How does a binder grip a surface that is both greasy and charged? This site on a biotin/lipoyl-binding carrier protein from Micrococcaceae mixes exposed hydrophobic side chains with many carboxylates and a few lysines. Covering the greasy parts can pay off, but charged neighbors give up their water only at a cost.

The target sequence is: MAETIAADMGANVWKILVAPGDKVEEDDVFMILEAMKMEIPVTAEDSGTVLSIDVAEGDVVAPGQALIQFESE

The starting binder, a 118-residue nanobody, is: EVQLQASGGGLVQPGGSLRLSCAASGIISNFRMISWYRQAPGKQREVVATIHGDGETKYQDSVEGRFTISRDMAKNTVYLQMNSLKPEDTAVYFCNALIYGRYVKGYWGQGTQVTVSS

Co-folded model of the target and the binder:
């Protein structure tokens, strides 16, 4: 199932930890966002494959903004 | 595989102190970051303190100066020392660890209740 992983809140993209084509498992971390001085991981809820990454490190994102396109098993 | 166990919560009066523990089943010396989160009734879970693998610490503004995150490598444990507790600190506290592996993987502990009340 293809799905969009979106930001839950406004944040800066601090570190991207995956690349397109990567196969991840549940609880693997896609990226770490920074909000209000704190670092917040964005994690995979299911095993699957990263299709594309819609943001770059240093980008400012809004709530609901697409971060990653993901093919869940 | 890492399993986390949070403990040390309880009922305490305003101005009091508690120390929370997050004990890991495996060695945590190879972690990217370990964080304490809290969730009050009806509110979203929020991160309050983080310790990085290199020892750098960061705190939410509302707890800075009152809470201290630290680690004891010999015991595979991360602590949250909470001083000058206020009623607004009442929440279930959870620990989260990001551990290096093939990819960075996140692990959560079970929560421990902290209640600050007269």
């Amino acid at each position: 199932m293809a799905e969009t992983i979106a930001a839950d809140m406004g944040a800066n993209v601090w570190k991207i930890l995956v690349a397109p084509g990567d196969k991840v498992e549940e609880d693997d971390v896609f990226m770490i966002l920074e909000a209000m001085k704190m670092e917040i991981p964005v994690t995979a809820e299911d095993s699957g494959t990263v299709l594309s990454i819609d943001v770059a490190e240093g980008d400012v994102v809004a709530p609901g903004q697409a971060l990653i396109q993901f093919e869940s098993e | 595989e890492v399993q986390l166990q949070a403990s040390g919560g309880g009922l305490v009066q305003p101005g009091g102190s508690l120390r929370l523990s997050c004990a890991a089943s495996g060695i945590i010396s190879n972690f990217r970051m370990i964080s304490w989160y809290r969730q009050a009734p009806g509110k979203q879970r929020e991160v309050v303190a983080t310790i990085h693998g290199d020892g750098e610490t960061k705190y939410q503004d509302s707890v800075e100066g009152r809470f201290t995150i630290s680690r004891d490598m010999a015991k595979n444990t991360v602590y949250l020392q909470m001083n000058s507790l206020k009623p607004e600190d009442t929440a279930v506290y959870f620990c989260n660890a990001l551990i290096y592996g093939r990819y960075v993987k996140g692990y959560w502990g079970q929560g421990t209740q902290v209640t600050v009340s007269s």

Numbering runs sequentially along each chain, without an antibody scheme. All structures and binding effects here are computed from modelled interfaces, and none is measured.

At the start, the binder's CDR3 loop lies along the target's acidic E25 to D28 stretch and forms backbone hydrogen bonds with D27 and V29. CDR1 and CDR2 meet target W14, I32 and E39, while the framework reaches M38 and K37. Each round makes one or more swaps in the baseline, the best design so far.

Does Y103F improve predicted binding over the starting design? Yes, it does. The CDR3 tyrosine rests against target D22, V24 and D28, and phenylalanine keeps those neighbors while adding V18. The hydroxyl has no evident partner, so a plain ring probably suits this partly greasy patch better. Y103F enters the baseline.

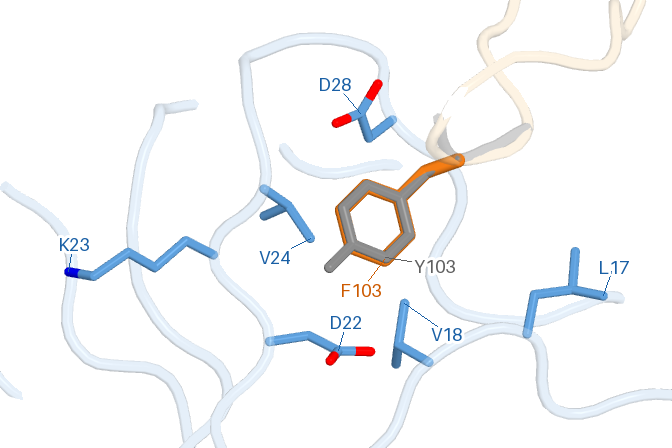
Y103F beside target V18, D22, V24 and D28, with the old side chain in gray, the new one in orange and target residues in blue. Only one of the repeated predictions is pictured each time, with dashes for its possible hydrogen bonds; the discussion ignores those that don't recur across predictions.

Does N96W show enhanced affinity over the baseline in the model? No, predicted affinity is greatly diminished. This CDR3 asparagine only grazes target P41, and with tryptophan the model cannot place the binder reliably. The large ring may not fit, though there are no trustworthy contacts to confirm that.

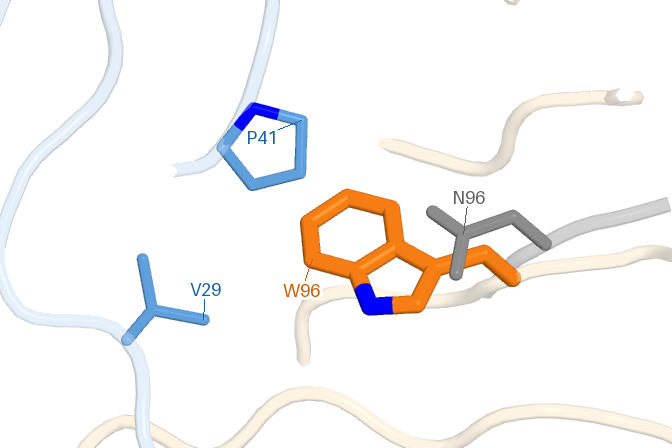
N96W near target V29 and P41.

What should we expect L98F to do to binding? Probably weaken it a great deal. The CDR3 leucine sits against target P41, and the phenylalanine variant has no dependable binding geometry. Both residues are hydrophobic, so size or shape is the likelier problem.

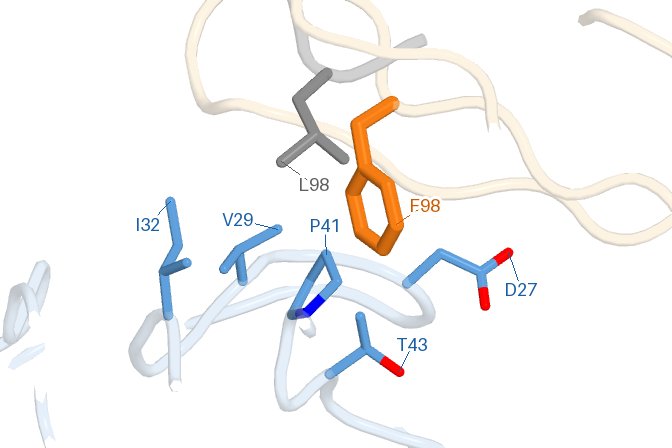
L98F among target V29, I32, P41 and T43.

Is a variant with K58R, N96L and L98I predicted to bind more weakly or more strongly? Much more weakly, most likely. In the baseline, CDR2's K58 forms a salt bridge with target E39, while N96 and L98 lie by P41. The variant's placement is uncertain, and no single swap can be blamed.

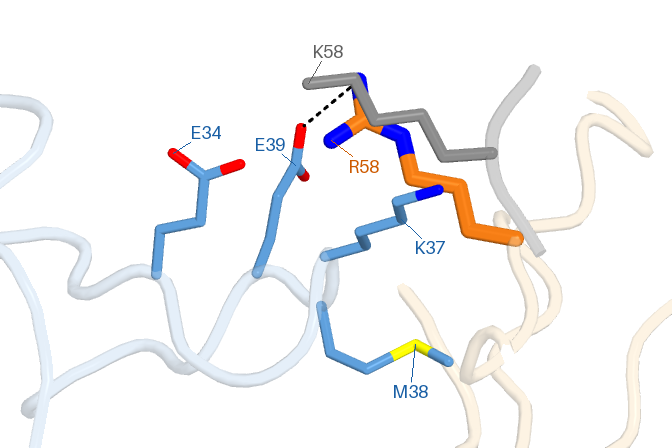
K58R near target E34, K37, M38 and E39.

Is predicted binding improved by M33Y, T50D and K105H? No, it declines sharply. Y33 in CDR1 still meets target E39, and D50 in CDR2 stays at the fringe of M38 and E39, now as an acid near an acid. In CDR3, K105 has salt bridges to target E25 and D28, whereas the mostly neutral histidine offers a hydrogen bond to D28. Binder H52 also loses its contact with W14 and its hydrogen bond to E39. Any of these could contribute.

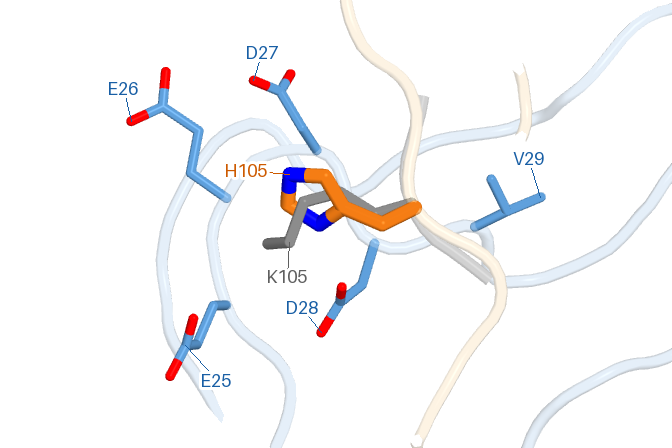
K105H beside the target stretch from E25 to V29.

Do T50S, V104E and G106R enhance computed affinity? No, the prediction is far poorer. S50 loses a marginal contact with target E39. In CDR3, R106 adds a salt bridge to D27 and a hydrogen bond to T43, while E104 keeps valine's backbone bond but presses a carboxylate against hydrophobic L17 and V29. That mismatch is a plausible cost, although binder H52 also leaves W14 and binder R32 comes close to the like-charged K15.

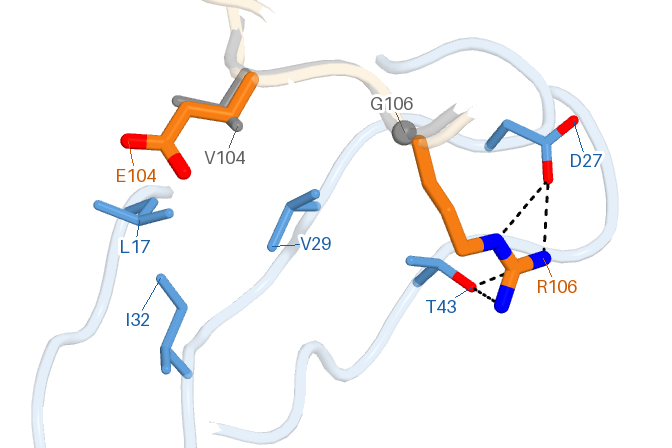
V104E and G106R with target L17, D27, V29 and T43.

What might K58R do by itself? Probably nothing to the predicted strength of binding. Arginine preserves the salt bridge to target E39, adds one to E34 and leans on M38. The extra contacts bring no predicted gain, so lysine stays. This also suggests that the earlier trio's trouble involves N96L or L98I.

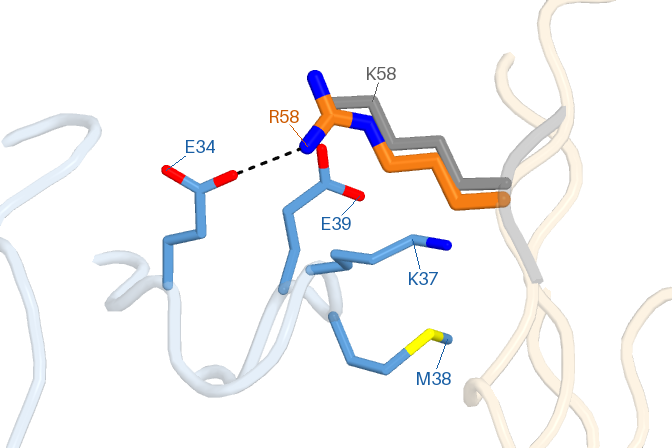
K58R with target E34, M38 and E39.

Would the combination of N96E, V104M and G106N be expected to bind more weakly or more strongly? Far more weakly, by prediction. These CDR3 swaps alter the residue near target P41, the valine against L17 and V29, and the glycine bonded to the D27 backbone. No reliable complex emerges, so their effects cannot be separated.

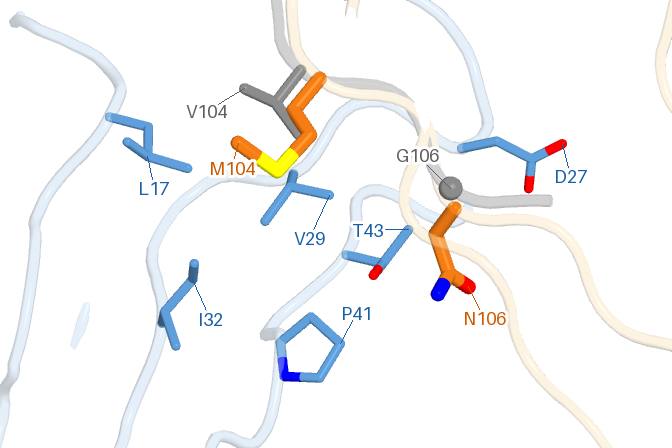
V104M and G106N near target L17, D27, V29 and T43.

Does V104H improve on the baseline? No, modelled binding declines steeply. Histidine still touches target L17 and V29, but the backbone hydrogen bond to V29 disappears. Farther away, binder R32 leaves I32 and H52 leaves W14. A compact, nonpolar valine seems to seat the loop better than a polar ring does.

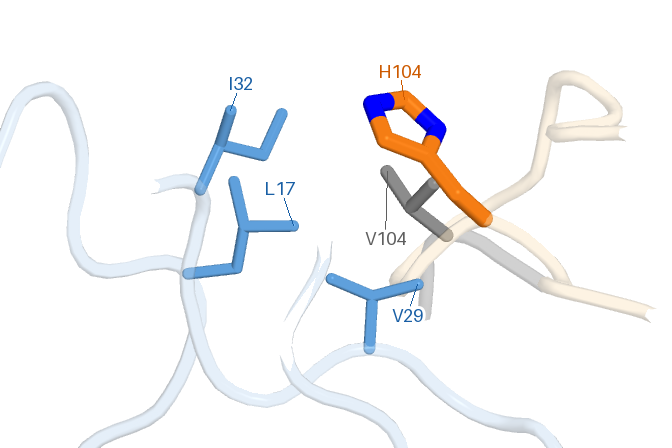
V104H beside target L17, V29 and I32.

Does K58F enhance modelled affinity? No, it is expected to diminish it severely. Phenylalanine cannot replace lysine's salt bridge to target E39, and the model finds no convincing fit. Since arginine is tolerated, this position appears to need a flexible, positive side chain.

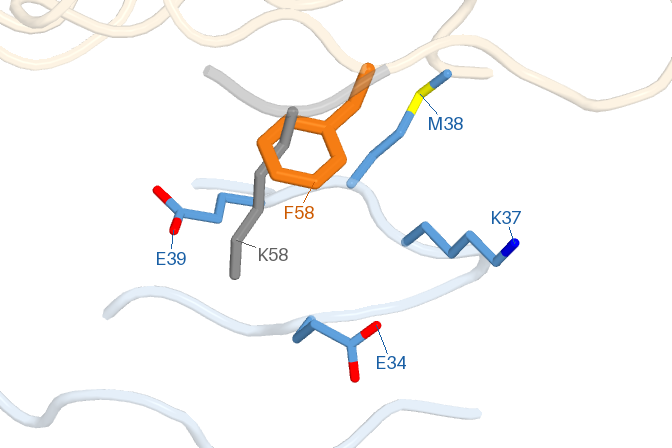
K58F near target E34, K37, M38 and E39.

What is L98H likely to do to predicted binding? Weaken it considerably. Histidine keeps leucine's contact with target P41, but the interface shifts: binder H52 loses W14 and its hydrogen bond to E39, and K58 no longer rests against E39. As with phenylalanine, a rigid ring seems a poor substitute here.

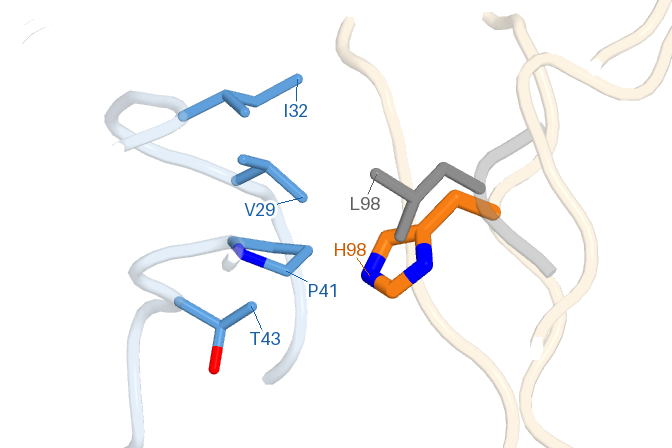
L98H among target V29, I32, P41 and T43.

Is the R32E variant predicted to bind more weakly or more strongly? More strongly, most likely. The CDR1 arginine lies against target I32, and glutamate keeps that contact while forming a salt bridge with K15. Binder L98 also settles against I32. Replacing a positive charge near a lysine, on an otherwise largely acidic surface, probably explains the gain. R32E joins Y103F in the baseline.

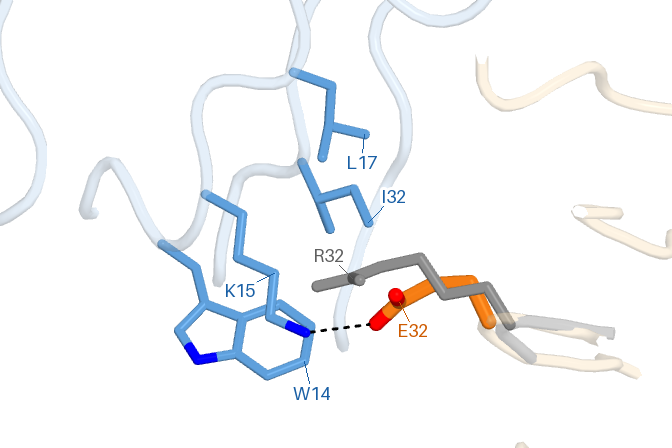
R32E with target W14, K15, L17 and I32.

Do F103Y, K105N and G106T improve predicted binding? No, it falls a long way. The restored tyrosine loses target V18, K23 and V24. Asparagine trades the salt bridges to E25 and D28 for a hydrogen bond to D28, while T106 keeps the backbone bond and adds contact with D27 and T43. The losses at 103 and 105 are plausible causes, but this round isolates neither.

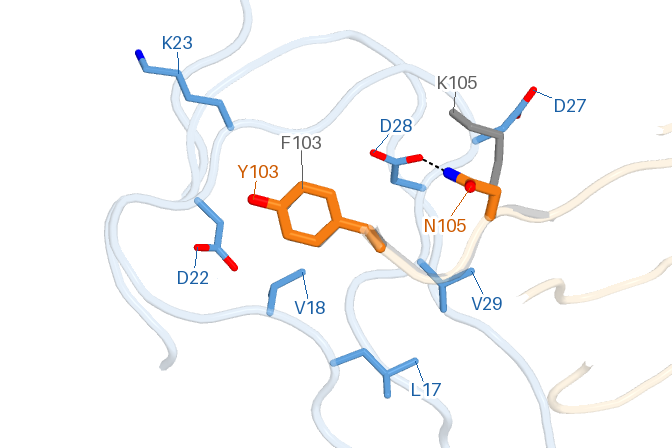
F103Y and K105N with target V18, D22, K23, D27 and D28.

Is H52F expected to enhance affinity? No, predicted affinity is comparable. The new CDR2 ring still meets target W14 and E39 but cannot make histidine's hydrogen bond to E39. Elsewhere, binder K58 gains E34 and M38, while binder E64 loses its salt bridge to K37. These changes may roughly cancel, and the baseline keeps histidine.

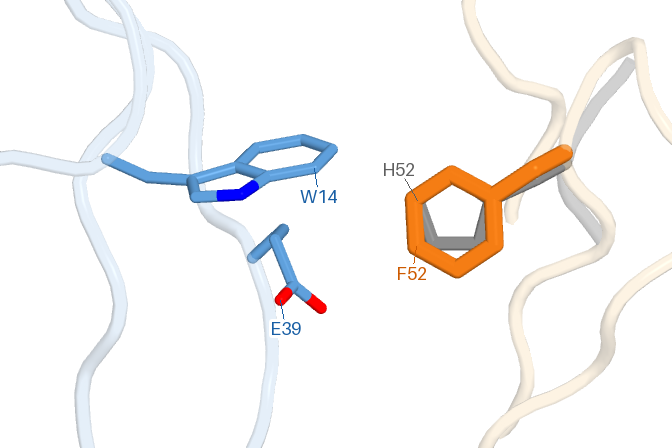
H52F beside target W14 and E39.

What would we expect from L98P? Probably much weaker binding, the model predicts. Leucine now touches both target I32 and P41, and the proline variant cannot be positioned with confidence. Proline is shorter, restricts the backbone and lacks an amide hydrogen, so it may disturb the base of CDR3.

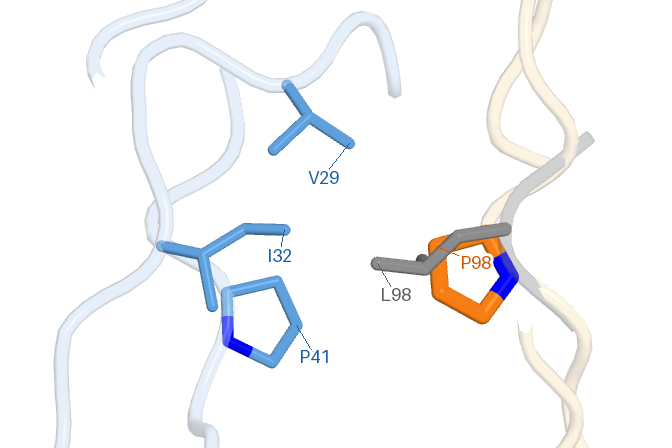
L98P laid onto the earlier design's pose, near target V29, I32 and P41.

Would a variant with H52F, K105R and G106S be expected to bind more weakly or more strongly? More strongly, according to the model. F52 again lies against target W14 and E39. R105 keeps the salt bridges to E25 and D28 but drops lysine's hydrogen bond to the E26 backbone, and S106 keeps the backbone bond to D27. H52F alone is neutral, which points to the CDR3 swaps or the combination, though the contacts offer no clear explanation. All three enter the baseline.

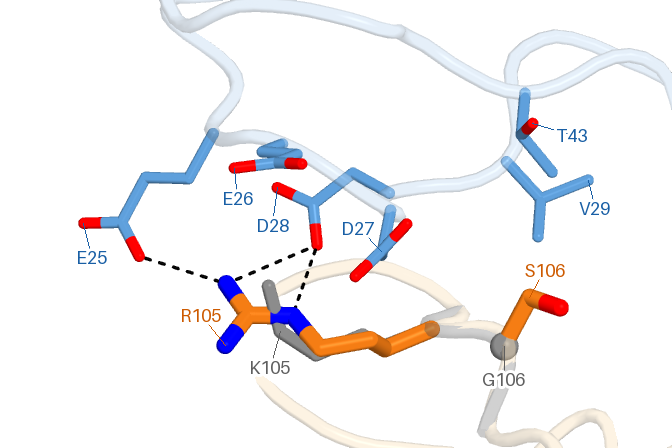
K105R and G106S with target E25, E26, D27, D28 and T43.

Does E32Y improve computed binding? No, the prediction is on a par with the baseline. Tyrosine gives up the salt bridge to target K15, keeps I32 and reaches L17. Hydrophobic contact may make up for the lost charge pair, so the earlier gain may owe something to simply removing arginine. Glutamate stays.

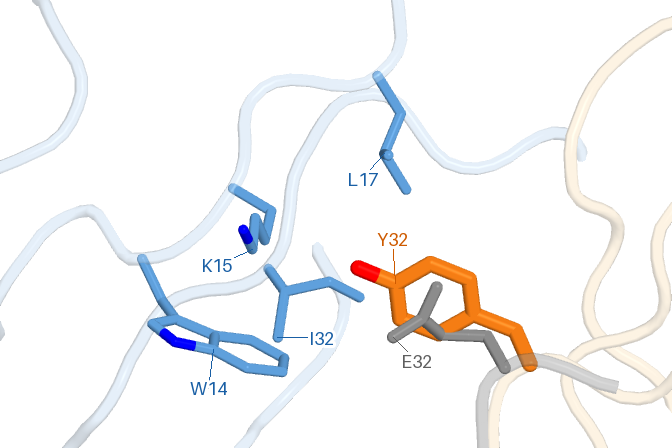
E32Y with target K15, L17 and I32.

Does R105I enhance predicted affinity? No, it diminishes it. Isoleucine still touches target D27 but cannot pair with E25 or D28, and binder R102 loses its hydrogen bond to the K23 backbone. This lone swap supports the inference that the acidic stretch favors a positive partner at 105.

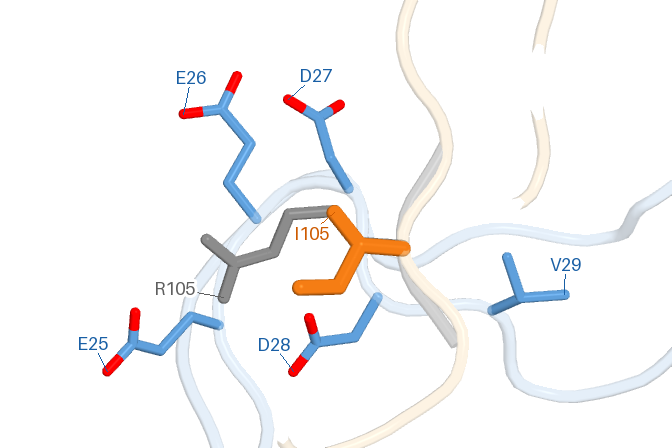
R105I beside the target stretch from E25 to V29.

What is S106R expected to do to binding? Probably nothing. Arginine keeps the backbone bond to target D27 and adds a salt bridge to D27 and a hydrogen bond to T43. Exposed polar contacts often barely repay the cost of displacing water, which may apply here, and serine stays. Arginine's tolerance also makes V104E a likelier culprit in the earlier trio containing G106R.

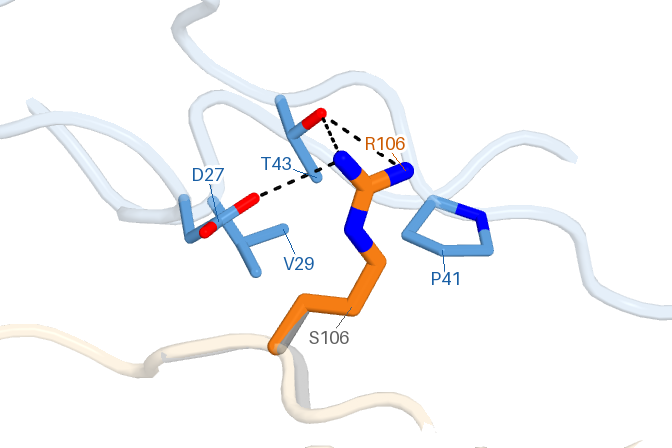
S106R with target D27, V29, P41 and T43.

The best design overall carries R32E, H52F, Y103F, K105R and G106S. It has a confidently modelled interface and is predicted to bind far better than the start.

Its sequence is: EVQLQASGGGLVQPGGSLRLSCAASGIISNFEMISWYRQAPGKQREVVATIFGDGETKYQDSVEGRFTISRDMAKNTVYLQMNSLKPEDTAVYFCNALIYGRFVRSYWGQGTQVTVSS

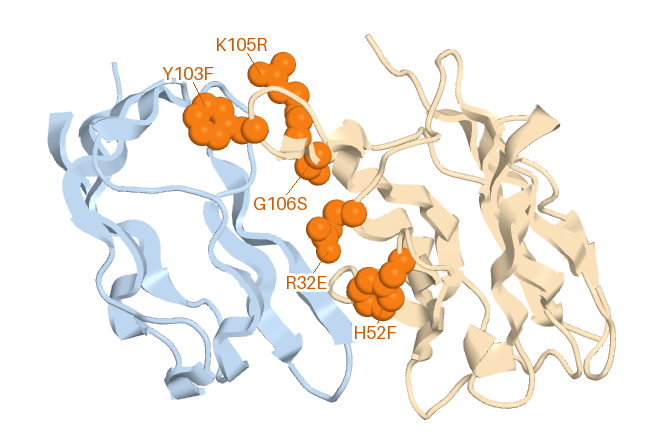
The final complex, with the target in pale blue, the binder in pale orange and side chains that differ from the start as orange spheres.

So what does this target want? The predictions favor a CDR3 that keeps its backbone bonds to target D27 and V29, with phenylalanine at 103 against V18 and V24, valine at 104 against L17 and V29, and leucine at 98 against I32 and P41. They favor positive side chains at binder 58, facing E34 and E39, and at 105, facing E25 and D28. Near target K15, binder position 32 does well with glutamate or tyrosine in place of arginine. Position 52 accepts histidine or phenylalanine against W14, and 106 accepts serine or arginine.

The predictions argue against tryptophan at 96, rings or proline at 98, polar replacements at 104, and stripping the charge from 58 or 105. Extra salt bridges alone do not guarantee a predicted gain; matching each side chain's shape and charge to its own patch appears to matter more.